The target was a bacterial arsenate reductase.

Target sequence: MAATLYGFRSCDMVRNAIKWLDANGVAYTFFDYRKDALDPAVVDDWFARADWELVFNRNSTTFKELPEQQKVGIDAQRAKQMMLAETNLIKRPVLDTGDQLLLGFKAANWATALGK

Starting nanobody (VHH), numbered sequentially: QVQLQESGGGLVQPGGSLRLSCAASGFTFIDHYMYWVRQAPEKGLEWVSTITKGEGTTYYKDSVKGRFTVSRDNAKNTLYLQMNSLKPEDAAQYYCAKNDFYGGIFNINALSRGQGTQVTVSS

The two are predicted to dock like this:
Amino acid sequence: MAATLYGFRSCDMVRNAIKWLDANGVAYTFFDYRKDALDPAVVDDWFARADWELVFNRNSTTFKELPEQQKVGIDAQRAKQMMLAETNLIKRPVLDTGDQLLLGFKAANWATALGK
Amino acid sequence: QVQLQESGGGLVQPGGSLRLSCAASGFTFIDHYMYWVRQAPEKGLEWVSTITKGEGTTYYKDSVKGRFTVSRDNAKNTLYLQMNSLKPEDAAQYYCAKNDFYGGIFNINALSRGQGTQVTVSS
Repeated sequence: MAATLYGFRSCDMVRNAIKWLDANGVAYTFFDYRKDALDPAVVDDWFARADWELVFNRNSTTFKELPEQQKVGIDAQRAKQMMLAETNLIKRPVLDTGDQLLLGFKAANWATALGK
Repeated sequence: QVQLQESGGGLVQPGGSLRLSCAASGFTFIDHYMYWVRQAPEKGLEWVSTITKGEGTTYYKDSVKGRFTVSRDNAKNTLYLQMNSLKPEDAAQYYCAKNDFYGGIFNINALSRGQGTQVTVSS
């Protein structure tokens, strides 16, 4: 089953993940959520499998520069709305293999998870 | 030591209802996503439902949406699955599961699961 890698190409972590996947012969399709709108159902699926706080990128400059009123009391539904409106708020990369969901690129973690 | 113990399975006619329970111990229940997964004979594990930490947002496999309801009682460390309008294709061993989700990885096959409880649907 082919995996889907989500992100955008100008992100260093995404480029590093692509290099790693290619070097290790892992088949994948790349989805660029800056070029094509992310389906809200995909976010629901991620949130069904992983803690939404791990998918929601609070470390981005975009988040830190939001009005303070918008940064308090965020729950999963609000995070989804924010992520769909502003892709900088989405963790990158996300790798979905069907049975696994990997959030953020760390070569050692991905090697263990993917049997490499 | 993590312990998950499912109960409430049984034999029911199509259209019937069952309520599954899962007693949890050995971890801080309220801080964890909880899952129901199931396995029919000669098939892999199939995700059924998720309830997130705390009071919990719920998610369902499309084929059970509207018929199944997941809930949690954080005071009793118990996870529930109310199954209504049961169909023959719902027959399976049902497992309560948790994910540590350490390191940014979800893997359905690596979830901590209980022993399961059998649901059989026959006319």

Nothing was measured experimentally; all structures and binding effects are computational predictions.

The first design made the substitutions T50I+G104I in the starting nanobody, the initial reference, and was strongly disfavored by the calculation. Binder T50 had rested against target A48 and hydrogen-bonded to its backbone, while G104 had shared a backbone hydrogen bond with target L103. The variant could not be placed reliably. Loss of the threonine hydroxyl or a branched side chain at 104 could have been responsible.

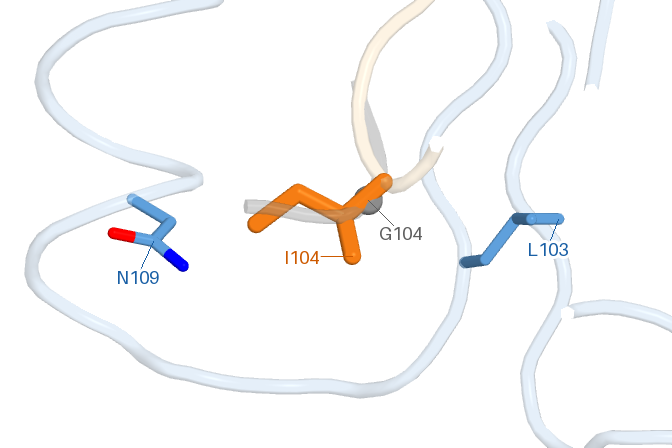
G104I beside target L103 and N109, with the old side chain gray, the new one orange and target residues blue. These views use one predicted model apiece and draw its polar contacts as dashes; the text goes by what most predictions agree on, which may be fewer bonds.

For Y33V+N107Y+I108T, the predicted effect was large and negative. Binder Y33 had lain against target A50 and D51 and hydrogen-bonded to the W52 backbone, a bond that a valine side chain cannot make. Binder N107 and I108 had met target Q100 and D99, respectively. No dependable pose emerged, and the three substitutions could not be judged separately.

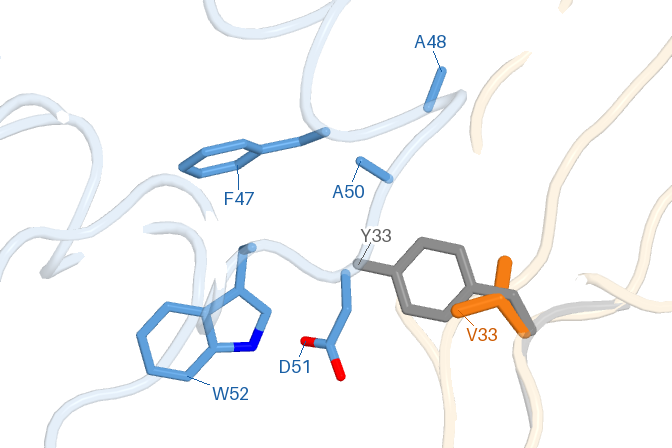
Y33V laid onto the reference pose, with target F47, A48, A50, D51 and W52.

Y33F+Y59S was expected to hurt binding severely. Phenylalanine kept the ring at 33 but lacked the hydroxyl for bonding to target W52, and serine removed the ring that had covered target D44, F47 and A48. Either loss could have mattered, but the modelled complex was too uncertain to tell.

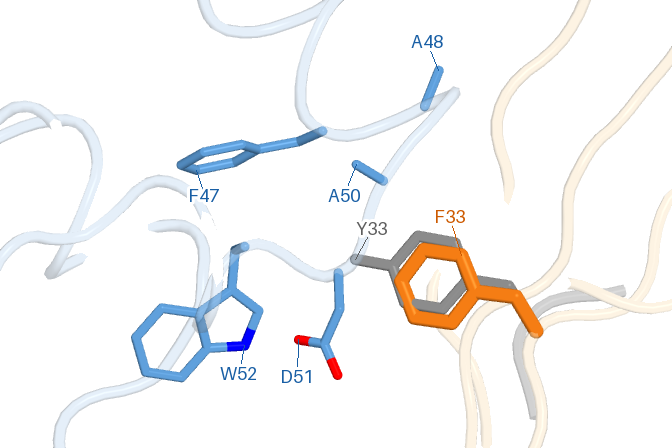
Y33F among target F47, A48, A50, D51 and W52.

F101S+G103N, both in CDR3, was favored by the calculation and became the reference. Binder F101 had contacted target A50, L54 and L103, whereas serine made no lasting contact. Position 103 only grazed target N109 before and after. The contacts did not explain the gain, though they suggested that the phenylalanine was dispensable.

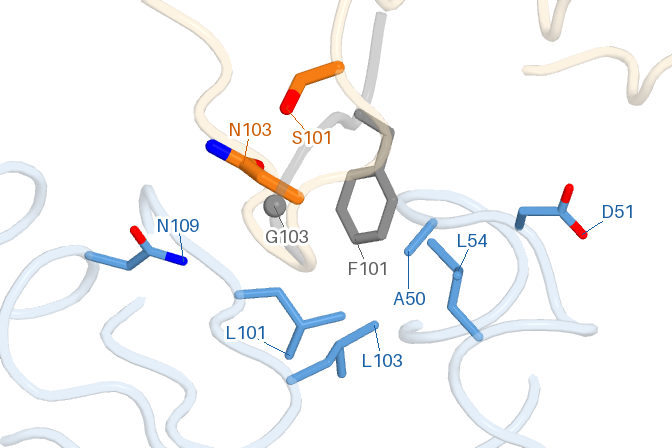
F101S+G103N with target A50, D51, L54, L101, L103 and N109.

I105V+F106M had a strongly negative predicted effect. In the reference, binder I105 sat against target L102, N109 and A113, while F106 leaned on target R49 and paired its backbone with target L101. In the variant the pose shifted: V105 met target A50, and the backbone bonds of binder 104 and 106 moved to target D51 and R49. The original hydrophobic pair may have kept CDR3 aligned with the target strand.

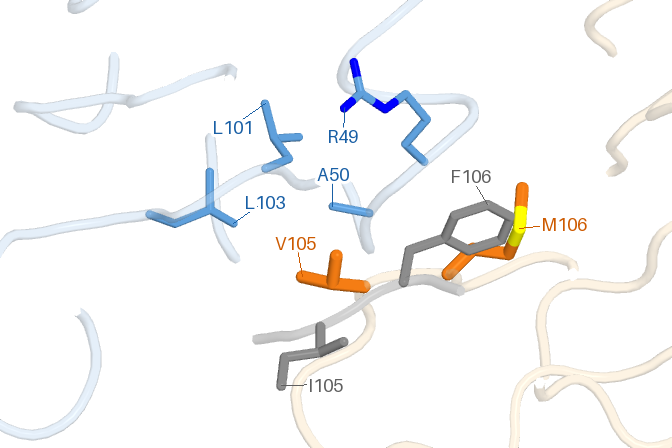
I105V+F106M with target R49, A50, L101 and L103, the old binder laid onto the new pose.

Y35R+F106D was disfavored by the calculation. Both positions kept their contacts with target R49, and D106 retained the backbone bond to target L101. Binder N99 and N109 gained hydrogen bonds to target R49 and D99, respectively, while Y33 lost its bond to target A50. The cost of partly burying charged groups in place of aromatic rings may have outweighed the new bonds.

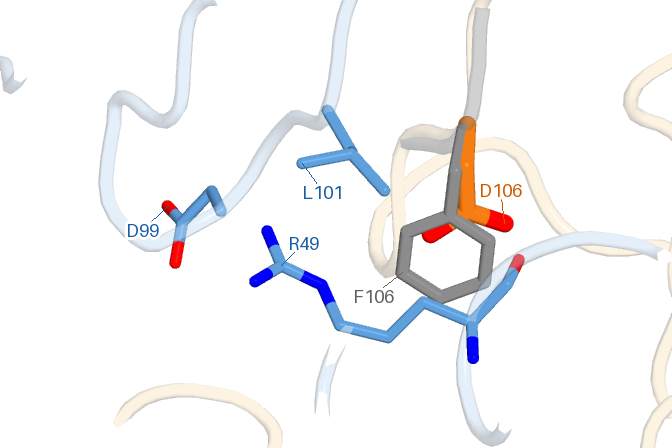
F106D beside target R49, D99 and L101.

With Y33W+Y59E, the predicted effect was sharply negative, and no trustworthy pose was found. Tryptophan offered more bulk but no hydroxyl where binder Y33 had bonded to the backbones of target A50 and W52. Glutamate put a negative charge where Y59 had lain against target F47, A48 and the acidic D44, plausibly a poor match.

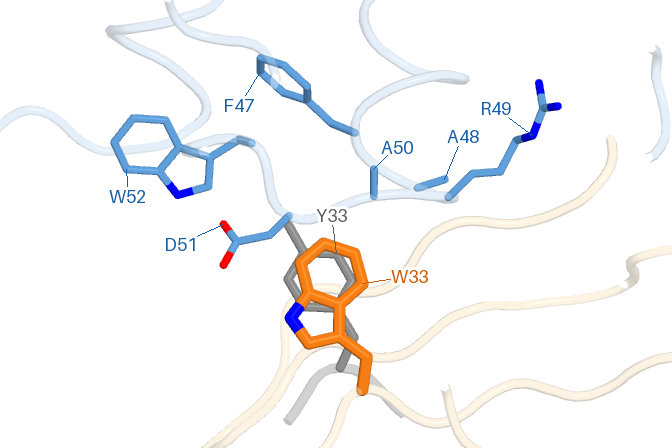
Y33W with target F47, A48, R49, A50, D51 and W52.

The calculation heavily disfavored Y59L+N99I and left its placement unresolved. Leucine preserved hydrophobicity at binder 59 but not the flat ring that had spanned target D44, F47 and A48. Binder N99 had only brushed target R49, so the tyrosine seemed the likelier loss, although isoleucine might also have disturbed CDR3.

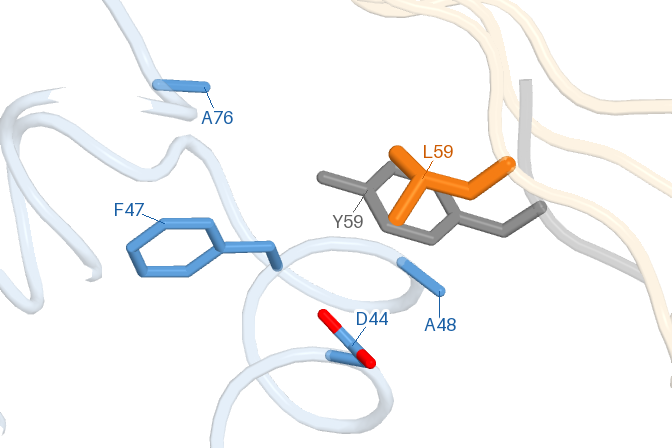
Y59L near target D44, F47, A48 and A76.

Y35L+N99Q+N103A was predicted to be about neutral and was not carried forward. L35 gave up the hydrogen bond to the target R49 backbone, but the longer Q99 supplied one, perhaps in compensation. A103 lost a marginal contact with target N109, and binder Y33 lost its bonds to target A50 and W52 without an evident net penalty.

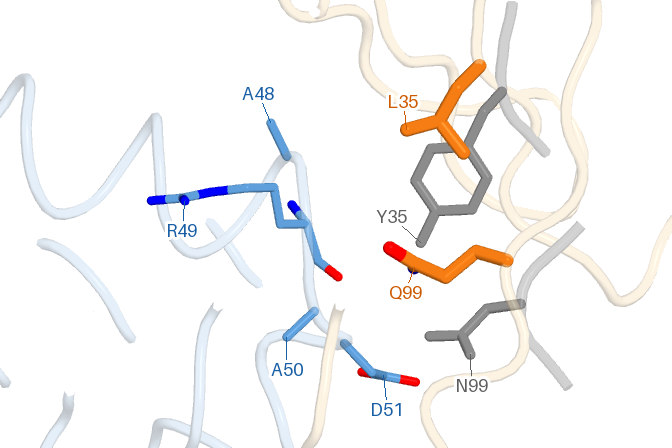
Y35L+N99Q beside target A48, R49, A50 and D51.

Y33F+F106Y+N107H was expected to hurt. F33 still lay against target A50 and D51 but no longer bonded to the backbones of A50 and W52. Y106 kept the earlier contacts and added packing with target Q100 and L101, while H107 stayed on Q100. The missing hydroxyl at 33 was the most visible loss, though it was not tested alone.

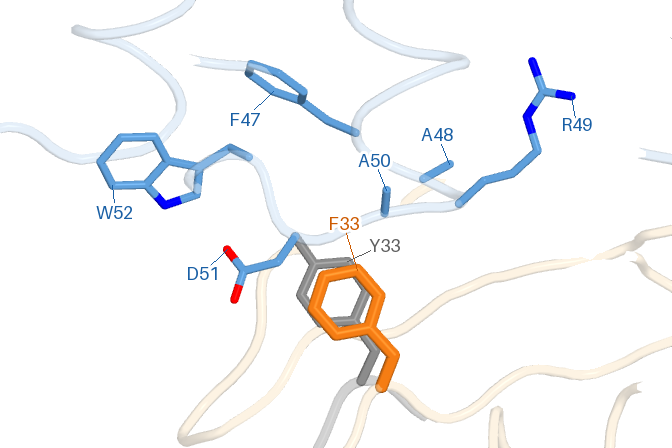
Y33F with target F47, A48, R49, A50, D51 and W52.

The predicted effect of N99G+S101Y was negative. Glycine dropped a faint contact with target R49, and tyrosine reached target L54. Restoring an aromatic contact at binder 101 thus brought no net benefit, although extra loop flexibility from the glycine could also have accounted for the result.

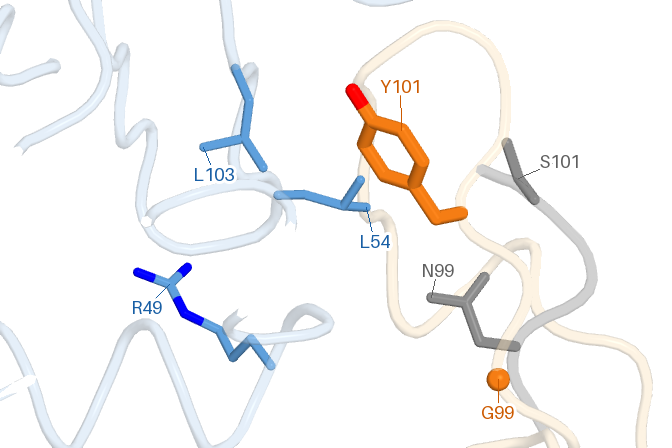
N99G+S101Y near target R49, L54 and L103.

Y102N+N107S was expected to help, and it became the reference. Binder Y102 had only skimmed target L54, and asparagine had no persistent partner. S107 kept the contact with target Q100, while binder I105 lost its packing against target N109. No new contact accounted for the gain; shedding a large, little-used ring was one possible reason.

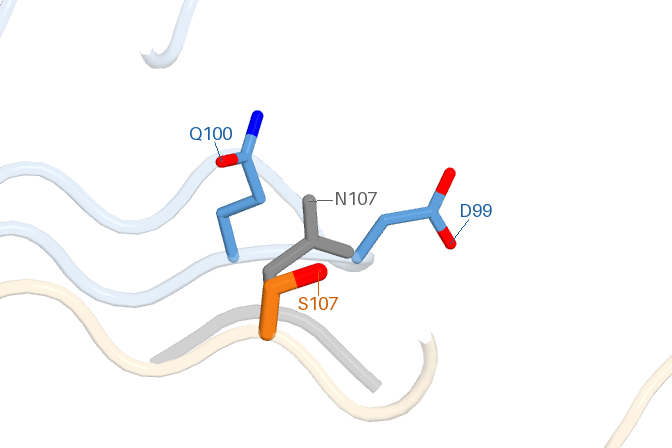
N107S beside target D99 and Q100.

G104V+I108R was strongly disfavored by the calculation. V104 lost the backbone hydrogen bond to target L103 and made only glancing contacts with target L101, L102, L103 and N109. R108 lost a weak contact with target D99. Valine branches close to the backbone, as did the isoleucine tried earlier, and that shape may have obstructed the approach to the target strand.

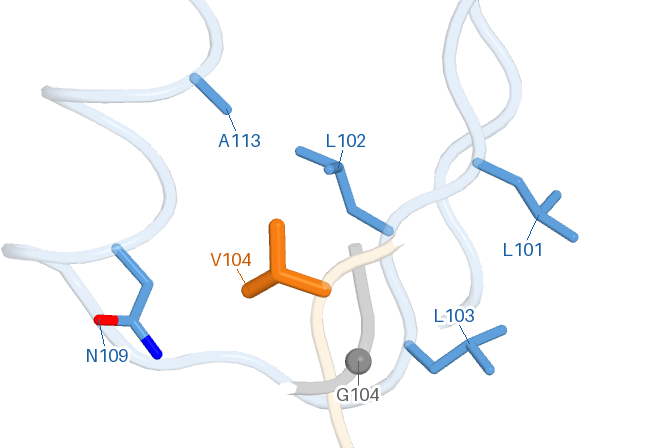
G104V with target L101, L102, L103, N109 and A113.

For F106Q+S107L, the predicted effect was severely negative, with no reliable arrangement of the complex. Glutamine removed the ring that had rested on target R49, and leucine placed a hydrophobic group by the polar target Q100. An aromatic face generally suits an arginine side chain, so its loss may have contributed.

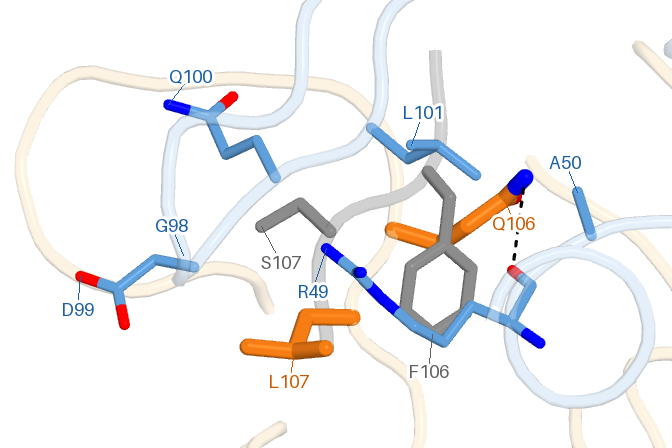
F106Q+S107L with target R49, A50, G98, D99, Q100 and L101.

G54R+G104R+I108L had a positive predicted effect and became the reference. R104 kept the backbone bond to target L103 and added packing against it, despite the nearby positive charge of target K91. R54 found no stable partner, and L108 only grazed target D99. Binder I105 regained target N109, while S107 loosened from target Q100. Arginine's long, unbranched stem may have fitted where valine had not, but its contribution was not isolated.

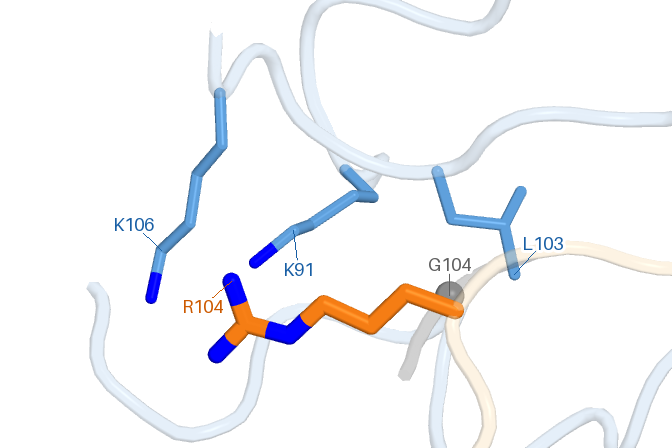
G104R near target K91, L103 and K106.

I105Y+S107N was expected to hurt greatly. Of target L102, N109 and A113, which had surrounded the isoleucine, tyrosine retained only L102. Binder Y33 also lost its hydrogen bonds to target F47 and A50. Closer contacts from binder N107 and L108 to target Q100 and D99 did not compensate. Together with the valine variant, this suggested a narrow size preference at 105.

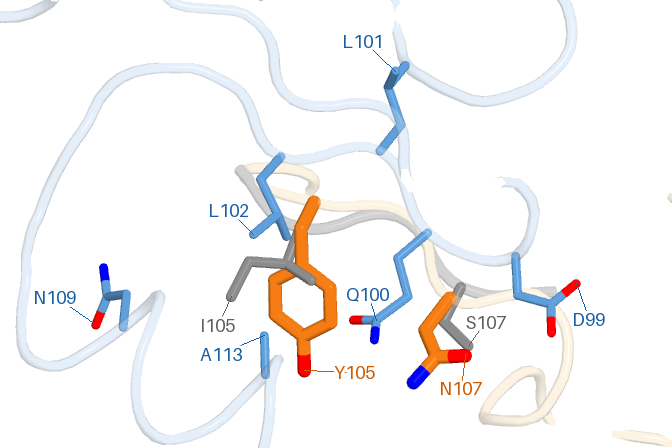
I105Y+S107N with target D99, Q100, L101, L102, N109 and A113.

The calculation strongly disfavored T50M+N103F+F106D and produced no credible pose. Methionine lacked the hydroxyl with which binder T50 could bond to target A48, and aspartate again removed the ring beside target R49. Phenylalanine added bulk where binder N103 had lightly touched target L54. Any of these could have contributed.

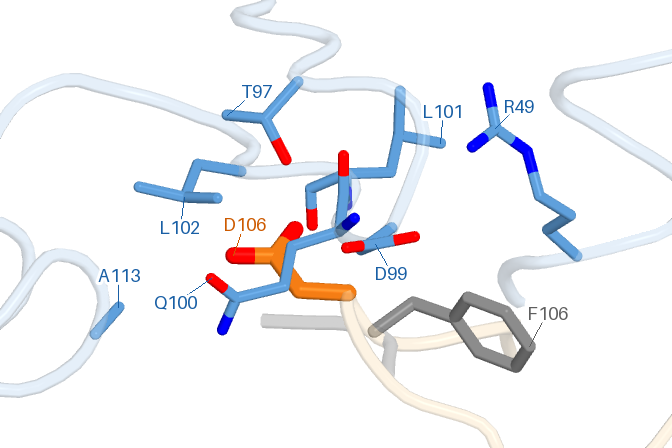
F106D laid onto the reference pose, with target R49, T97, D99, Q100, L101, L102 and A113.

Y59S+R104E carried a large negative predicted effect. E104 kept the backbone bond to target L103 and formed a salt bridge with target K106, but lost the packing on L103. S59 retained only a slight contact with target A48, and binder Y33 lost packing with target F47 and W52. Better charge pairing apparently could not offset the lost surface contact.

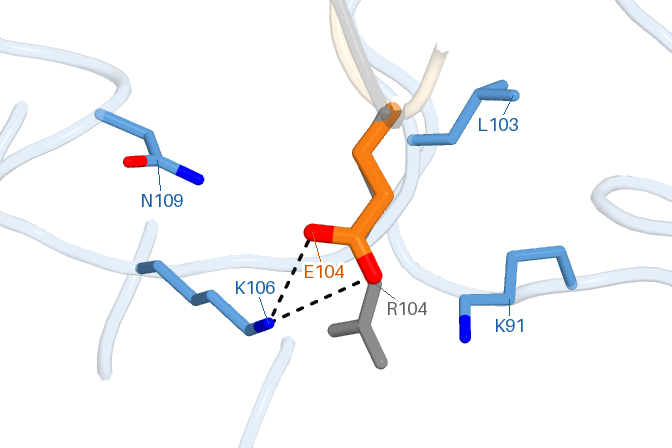
R104E beside target K91, L103, K106 and N109.

Y33E+T50W was expected to hurt badly, and its pose remained uncertain. Binder Y33 had nestled among target F47, A50, D51 and W52, bonding to the backbones of all but D51. Glutamate would have brought a like charge near D51, while tryptophan was probably too large for the space beside target A48.

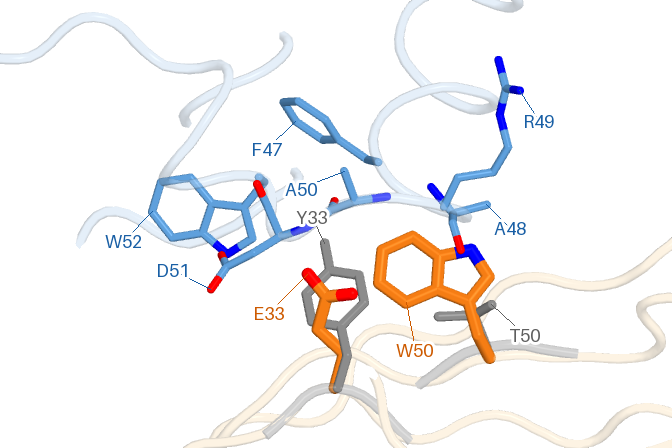
Y33E+T50W laid onto the reference pose, with target F47, A48, R49, A50, D51 and W52.

The best design overall combined G54R+F101S+Y102N+G103N+G104R+N107S+I108L. It was strongly favored over the starting nanobody by the calculation, and its interface was modelled with confidence.

Final sequence: QVQLQESGGGLVQPGGSLRLSCAASGFTFIDHYMYWVRQAPEKGLEWVSTITKREGTTYYKDSVKGRFTVSRDNAKNTLYLQMNSLKPEDAAQYYCAKNDSNNRIFSLNALSRGQGTQVTVSS

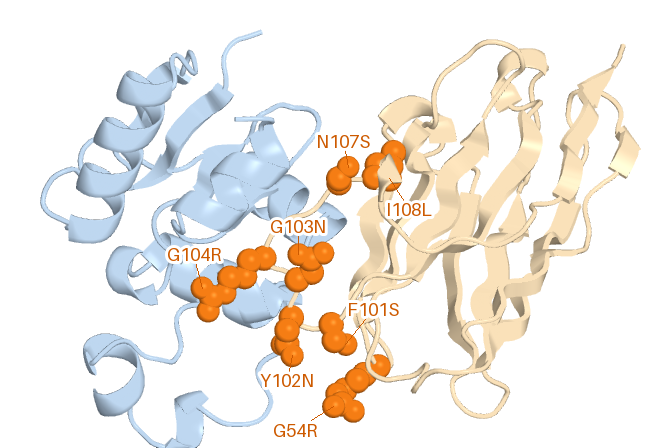
The final complex, with the target pale blue, the binder pale orange and side chains that differ from the start as orange spheres.

The predictions favored a binder that held two parts of this target. The first was the helix and loop region from target D44 to E53, where backbone groups were available for hydrogen bonding. Binder Y33, Y35 and T50 supplied hydroxyls there, W47 and Y59 provided aromatic surfaces around target A48, and K53 formed salt bridges with target D51 and E53. Every design that replaced Y33, T50 or Y59 was disfavored, always alongside other substitutions, whereas leucine at 35 was tolerated in a design where Q99 took over its bond.

The second was the target strand from L101 to L103, which paired with the CDR3 backbone at binder 104 and 106. The favored designs had glycine or arginine at 104, isoleucine at 105 and phenylalanine at 106 against target R49. They carried small polar residues at binder 101, 102, 103 and 107, which ended with little target contact.

The predictions argued against valine or isoleucine at binder 104, resizing 105, removing the rings at 59 or 106, dropping the hydroxyl at 33, and bulky residues at 50. An added hydrogen bond or salt bridge did not rescue designs that gave up these features.